# Fitting a nanobody to a Streptomyces SsgA protein

How can a binder cover greasy side chains without stranding the charged groups beside them? That is the problem on this SsgA family sporulation and cell division regulator from Streptomyces, where acidic and hydrophobic residues share helices and loops. All structures and binding outcomes here come from computation rather than experiment.

Target: MRSLSLTIHTIPEPKIRVPLKAEFHYAVADPLTVLVELRASPSDVVSWVISRDLLFDGTTEPSGLGDVRLWPSGSGTRRVMYMKLEAHGTSCLLEMDPEPLEKWLLETFALVHPGTELCDVDWHAVTAGLMSD

Starting nanobody: QVQLVESGGGLVRTGGSLRLSCAASGSISNLDLVKWYRQAPGLQREWIATIRSEGRVVYASSVEGRFTGSRENEETVYLYLNNLEPEDTAVYYCEVYLYDSRESYWGQGTQVTVSS

In silico complex, binder last:
């Protein structure tokens, strides 16, 4: 498992930025996704499972599916990435530096190459199991 | 030593088309992650497309619908430039990131000039 820890910001209102700790976890056993833990306090953690592809695309262009939206903003040293997460009628806007995340995601591409995430799945065994139900 | 070669640039009239290629040379055997950039004189280098090893392509909004990226094979990718406008005039570069070595390489660039 490979992990990244960042201090990021939640933006509850315009002009207000509140720091929180984000941890990103990638495991070869779950090659399509990243576990994102958002820590508001030592005991208060919210977890999201987000597509590795969505996160990577969001570092350079608007990306998203369903309850997760990502988009870059700004340029040069002022470049940021926004992440909007929606659940049960509420939403959270996060602001982070895309560069450490992009670099970390590229490291995960060495562990499991994009496009090969399901190559080790035995599709015959999976198919047989489904049909024998 | 040159490890990555762009080609296919040239002079074309507004509305014309070109096909750019990015090809491995030297010790590079695979084009894992390919990004296309362009740079007009006096401007910052602009990202325009990313072509992933599995063939997925993501475009900048400035070129979406007009440019098409494709992977010919592990050693060659193309960028098709359609409906070209004078503001597309730039030197076009490909950058390759290799997943296993975690190294990037840049080509020398190919000039695209669009006349009105």
């Amino acid at each position: 498992m490979r992990s990244l820890s960042l201090t990021i910001h939640t933006i509850p209102e315009p002009k207000i930025r509140v720091p929180l700790k984000a941890e990103f976890h990638y495991a070869v056993a779950d090659p399509l996704t990243v576990l994102v833990e958002l820590r508001a306090s030592p005991s208060d953690v919210v977890s999201w499972v987000i597509s590795r592809d969505l996160l990577f695309d969001g570092t350079t262009e608007p990306s998203g599916l369903g309850d997760v939206r990502l988009w870059p903003s700004g340029s040069g040293t002022r470049r940021v990435m926004y992440m909007k997460l929606e659940a049960h009628g509420t939403s959270c806007l996060l602001e982070m530096d895309p560069e450490p995340l992009e670099k970390w995601l590229l490291e995960t591409f060495a562990l499991v190459h994009p496009g090969t995430e399901l190559c080790d799945v035995d599709w015959h065994a999976v198919t047989a199991g489904l049909m024998s139900d | 030593q040159v490890q990555l070669v762009e080609s296919g640039g040239g002079l074309v009239r507004t509305g014309g088309s070109l096909r750019l290629s990015c090809a491995a040379s030297g010790s590079i055997s695979n084009l894992d992650l390919v990004k296309w950039y362009r740079q007009a004189p006096g401007l910052q280098r602009e990202w325009i497309a990313t072509i992933r090893s599995e063939g997925r392509v993501v475009y900048a909004s400035s070129v979406e619908g007009r440019f098409t990226g494709s992977r010919e094979n592990e050693e060659t990718v193309y960028l098709y430039l359609n409906n070209l406008e004078p503001e597309d005039t730039a030197v076009y570069y490909c950058e390759v990131y290799l997943y296993d070595s975690r190294e990037s390489y840049w080509g020398q660039g190919t000039q695209v000039t669009v006349s009105s």

Numbering runs sequentially along each chain, without an antibody scheme. Substitutions are always in the binder. Each mutant is made from, and compared with, the best design so far, called the baseline.

## 1. Positions 52 and 100

Would glutamate in place of Arg52, with lysine in place of Asp100, be preferred over the baseline? No, predicted binding is far worse, with no reliable pose.

In the baseline, CDR2's Arg52 forms a salt bridge with target Asp53 and touches target Pro114, while CDR3's Asp100 hydrogen-bonds to target His113. Reversing both charges probably disrupts these pairings and sets acid against acid.

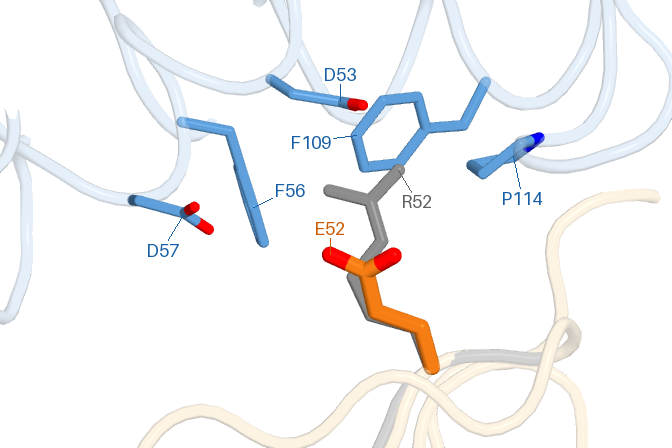
Glutamate in place of Arg52, overlaid on the earlier pose near target Asp53 and Asp57, with the old side chain gray, the new one orange and target residues blue. Dashes in these pictures mark polar contacts in a single prediction; a bond that most other predictions lack is treated as absent in the text.

## 2. Positions 97 and 99

Would histidine in place of Tyr97 and phenylalanine in place of Tyr99 bind better or worse? Better, the prediction says, and this mutant becomes the baseline.

Both CDR3 positions keep their target partners: Leu106 for 97, and Phe109, His113 and Pro114 for 99. Binder Arg52 gains contact with target Phe56, while binder Glu54 leaves Pro114. A smaller ring at 97 or shedding the hydroxyl at 99 may improve the fit.

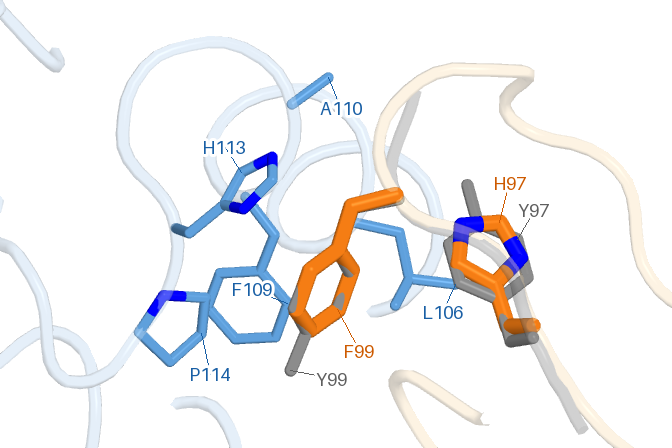
Histidine at 97 and phenylalanine at 99, with target Leu106, Phe109, His113 and Pro114.

## 3. Positions 97 and 99

Would ordering tyrosine in place of His97 and arginine in place of Phe99 give a better binder? No, a worse one is predicted, so the baseline stays.

The binder docks differently. Tyr97 meets target Pro114 instead of Leu106, and Arg99 abandons the ring-rich patch to pair with target Asp57 and Glu61. These salt bridges apparently cannot repay the lost packing.

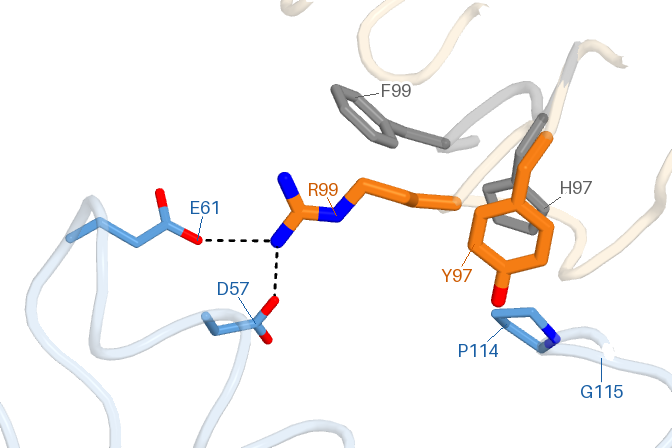
Arginine at 99 and tyrosine at 97 near target Asp57, Glu61 and Pro114, with the old binder overlaid on the new pose.

## 4. Positions 33 and 100

Are phenylalanine in place of Leu33 and tyrosine in place of Asp100 likely to make the binder stickier? No, it is predicted to be far less sticky, and its placement is uncertain.

CDR1's Leu33 rests against target Phe56, where a rigid ring may not fit. Tyrosine also replaces the carboxylate that bonds to target His113. Either could be responsible.

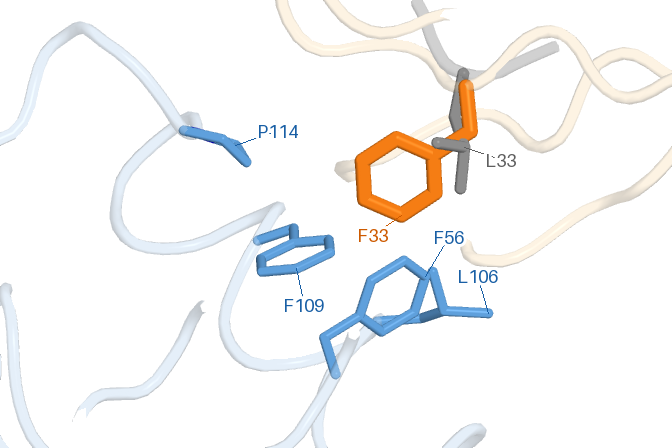
Phenylalanine in place of Leu33, overlaid on the earlier pose near target Phe56 and Phe109.

## 5. Positions 58 and 97

Is binding gained or reduced with tyrosine in place of Val58 and isoleucine in place of His97? Predicted binding is greatly reduced, without a dependable pose.

CDR2's Val58 lies against target Glu61, and tyrosine may crowd that spot. Isoleucine should suit target Leu106 chemically, but its branched shape may not stand in for a flat ring.

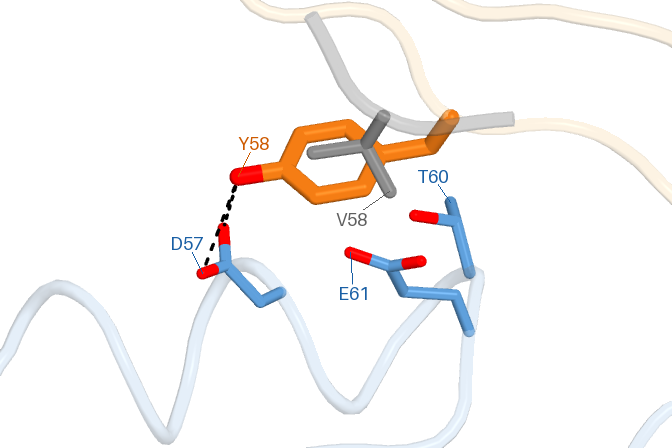
Tyrosine in place of Val58, with target Asp57, Thr60 and Glu61.

## 6. Positions 32, 54 and 99

Is the mutant with asparagine in place of Asp32, aspartate in place of Glu54 and tyrosine in place of Phe99 a better binder? No, it is modelled as poorer.

Position 32 has no lasting target contact either way. Glu54 sits near the similarly charged target Asp53, whereas Asp54 touches target Pro114 and Gly115. Tyr99 keeps the same partners, and binder Arg52 trades target Phe56 for Pro114. The hydroxyl may be unwelcome, but the contacts give no clear cause.

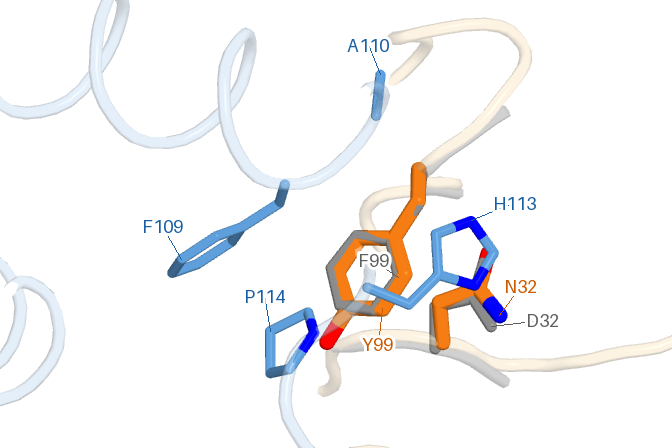
Tyrosine at 99 and asparagine at 32, with target Phe109, His113 and Pro114.

## 7. Positions 35, 54 and 99

Would glycine in place of Lys35, tyrosine in place of Glu54 and tyrosine in place of Phe99 be preferred? No, the prediction strongly favors the baseline and cannot place this mutant reliably.

Glycine removes the salt bridge from Lys35 to target Glu102, a plausible cost. Tyr54 removes an acid near target Asp53 but adds bulk. Tyr99 docks in earlier designs, so it is unlikely to explain this alone.

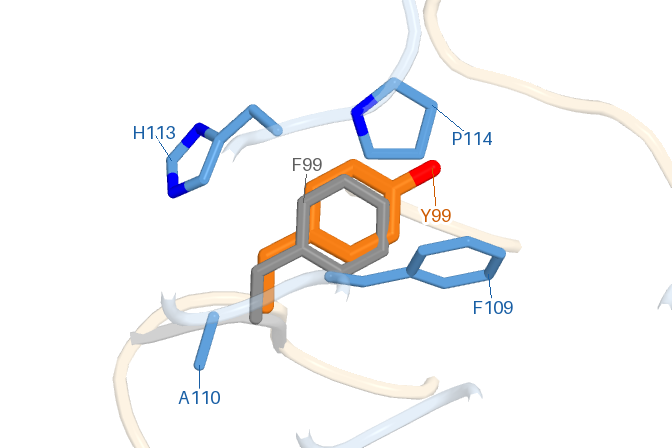
Tyrosine in place of Phe99, overlaid on the earlier pose near target Phe109, His113 and Pro114.

## 8. Positions 33, 53 and 56

Would tyrosine in place of Leu33, aspartate in place of Ser53 and proline in place of Arg56 bind better or worse? Far worse by prediction, with no convincing pose.

Proline removes Arg56's salt bridge to target Asp57 and constrains the backbone. Ser53 only grazes target Pro114, but aspartate adds negative charge near an acidic surface. Tyr33 may also crowd target Phe56.

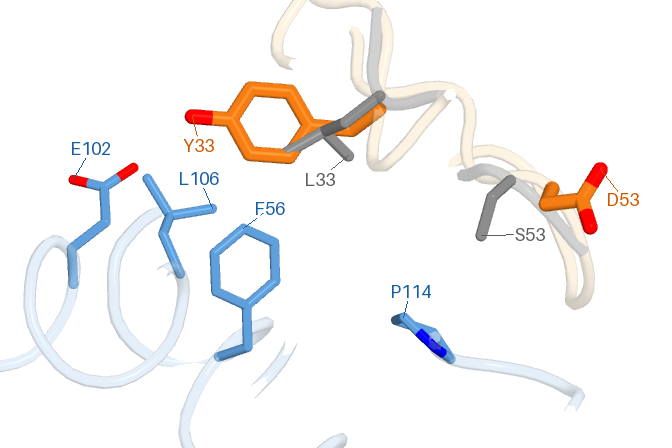
Tyrosine at 33 and aspartate at 53, overlaid on the earlier pose near target Phe56 and Pro114.

## 9. Positions 53, 58 and 102

Would ordering arginine in place of Ser53, serine in place of Val58 and alanine in place of Arg102 give a better binder? Yes, a far better one is predicted, and it becomes the baseline.

Arg102 touches target Ala110 but sits near target Arg2. Alanine removes that likely repulsion and nestles against target Leu106 and Glu107. Ser58 turns packing against target Glu61 into a hydrogen bond, while Arg53 makes no persistent contact.

The pose shifts. Binder Lys35 gains packing against target Phe56 and Thr60, plus a hydrogen bond to Thr60. Binder Arg52 leaves target Asp53 and Phe56 and now pairs with Asp57 and Glu61, and binder Glu54 moves away from Asp53. No single substitution can take the credit.

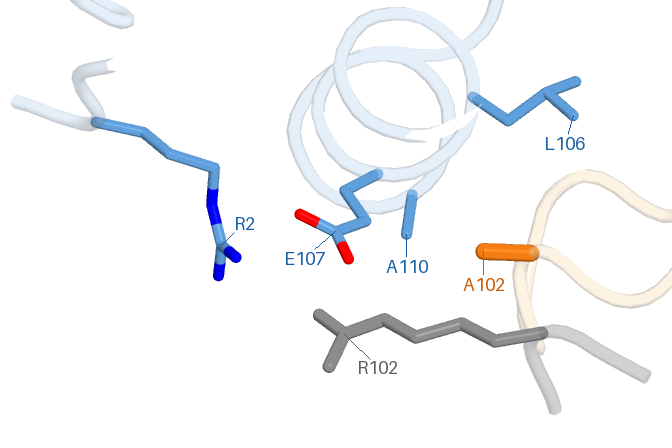
Alanine in place of Arg102, with target Arg2, Leu106, Glu107 and Ala110.

## 10. Positions 33 and 52

Are phenylalanine in place of Leu33 and asparagine in place of Arg52 likely to make the binder stickier? No, predicted binding falls sharply and no trustworthy pose emerges.

Short, neutral asparagine cannot reproduce the salt bridges to target Asp57 and Glu61. The ring at 33 may again fit poorly against target Phe56.

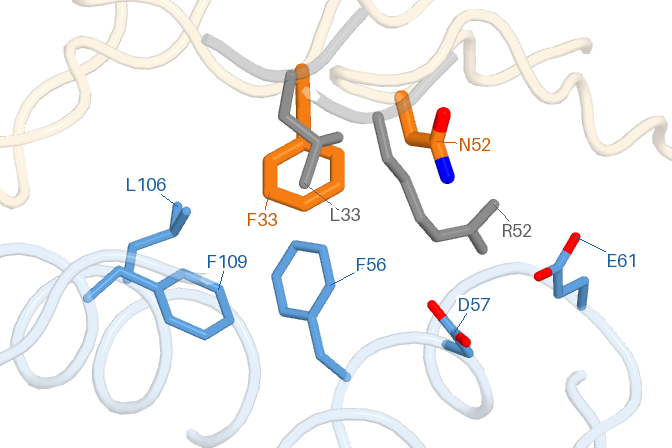
Phenylalanine at 33 and asparagine at 52, with target Phe56, Asp57 and Glu61.

## 11. Positions 33, 35 and 58

Is binding gained or reduced with tyrosine in place of Leu33, arginine in place of Lys35 and arginine in place of Ser58? Much reduced, according to the model.

Tyr33 still touches target Phe56 and adds a hydrogen bond to Asp57. Arg35 keeps lysine's partners and bonds to Phe56's backbone. Arg58 pairs with target Asp57 and Glu61, while binder Arg52 trades Glu61 for Asp53. The added contacts do not explain the loss; crowding by three larger side chains might.

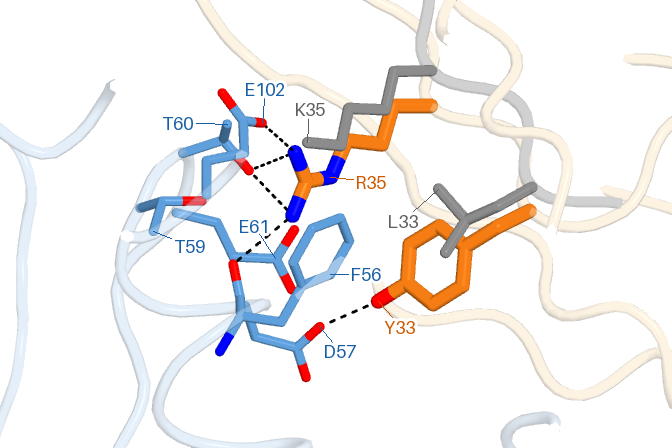
Arginine at 35 and tyrosine at 33, with target Phe56, Asp57, Thr60 and Glu102.

## 12. Positions 33 and 102

Does arginine in place of Leu33, with aspartate in place of Ala102, make a better binder? No, it is predicted to be far poorer and has no settled pose.

Both substitutions put charge where nonpolar side chains pack. Arg33 would face target Phe56, and Asp102 would lie by target Leu106 and the potentially repelling Glu107.

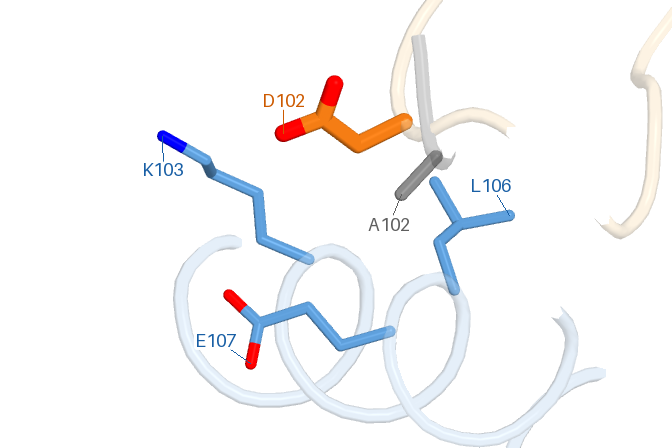
Aspartate in place of Ala102, with target Lys103, Leu106 and Glu107.

## 13. Positions 30 and 33

Would serine in place of Asn30 and isoleucine in place of Leu33 be preferred? Yes, predicted binding improves, making this the baseline.

Neither residue at 30 holds a target contact. Ile33 keeps target Phe56 and also reaches Phe109, suggesting that its branching fits better, though it is not tested alone. The gain comes even with binder Glu54 back near target Asp53.

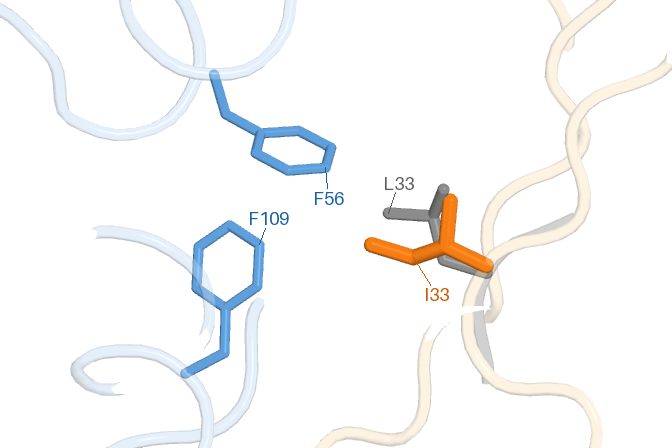
Isoleucine in place of Leu33, with target Phe56 and Phe109.

## 14. Positions 52 and 102

Would asparagine in place of Arg52 and isoleucine in place of Ala102 bind better or worse? Predicted binding is far worse, with docking unresolved.

Asparagine again forfeits the salt bridges to target Asp57 and Glu61. Isoleucine may be too bulky beside target Leu106 and Glu107, but its effect cannot be separated.

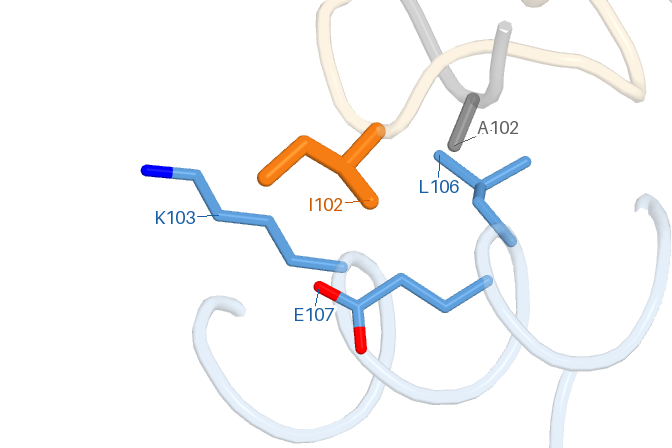
Isoleucine in place of Ala102, overlaid on the earlier pose near target Leu106 and Glu107.

## 15. Positions 52, 54 and 102

Would ordering tyrosine in place of Arg52, isoleucine in place of Glu54 and histidine in place of Ala102 give a better binder? No, a far worse one is expected.

Tyr52 touches target Phe56 and hydrogen-bonds to Asp57, but both salt bridges go, as does binder Thr50's bond to target Glu61. Ile54 exchanges an acid near target Asp53 for contact with Gly115. His102 keeps target Glu107 but loses Leu106. The lost pairings probably outweigh the relief at 54.

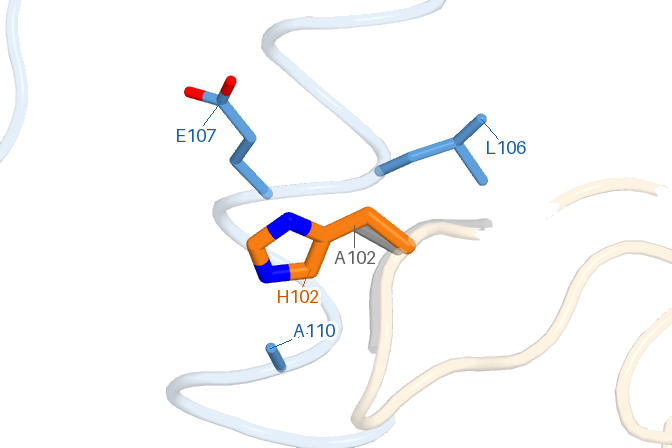
Histidine in place of Ala102, with target Leu106, Glu107 and Ala110.

## What this target wants

The best design is mutant 13, which combines the substitutions of mutants 2, 9 and 13. It has a confidently modelled interface and is predicted to bind far better than the starting nanobody.

Final sequence: QVQLVESGGGLVRTGGSLRLSCAASGSISSLDIVKWYRQAPGLQREWIATIRREGRVSYASSVEGRFTGSRENEETVYLYLNNLEPEDTAVYYCEVHLFDSAESYWGQGTQVTVSS

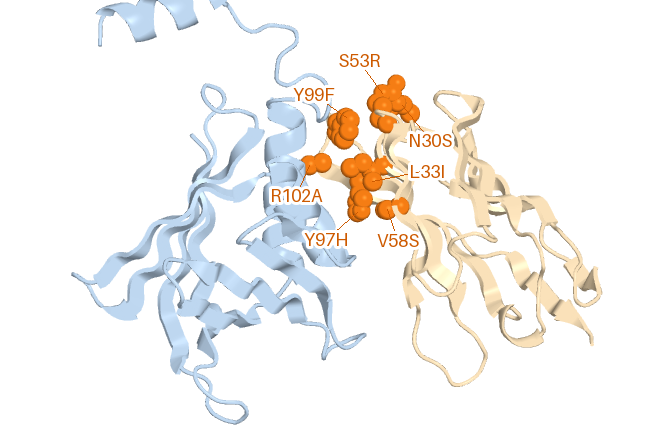
The final complex, with the target pale blue, the binder pale orange and side chains that differ from the start as orange spheres.

For the target's acids, the predictions favor positive and hydrogen-bonding partners. Binder Arg52 pairs with target Asp57 and Glu61, Arg56 with Asp57, and Lys35 with Glu102, while the small Thr50 and Ser58 bond to Glu61. Binder Asp100 bonds to target His113, and framework Trp47 covers target Thr60 and Glu61.

For the hydrophobic surface, they favor closely fitting binder side chains: isoleucine at 33 against target Phe56 and Phe109, histidine at 97 against Leu106, phenylalanine at 99 against Phe109, His113 and Pro114, and alanine at 102 against Leu106 and Glu107.

They disfavor mutants that replace Arg52, put a ring or charge at 33, or enlarge Ser58 or Ala102, even when new contacts appear. Because every mutant carries several substitutions, these preferences are inferred from combinations.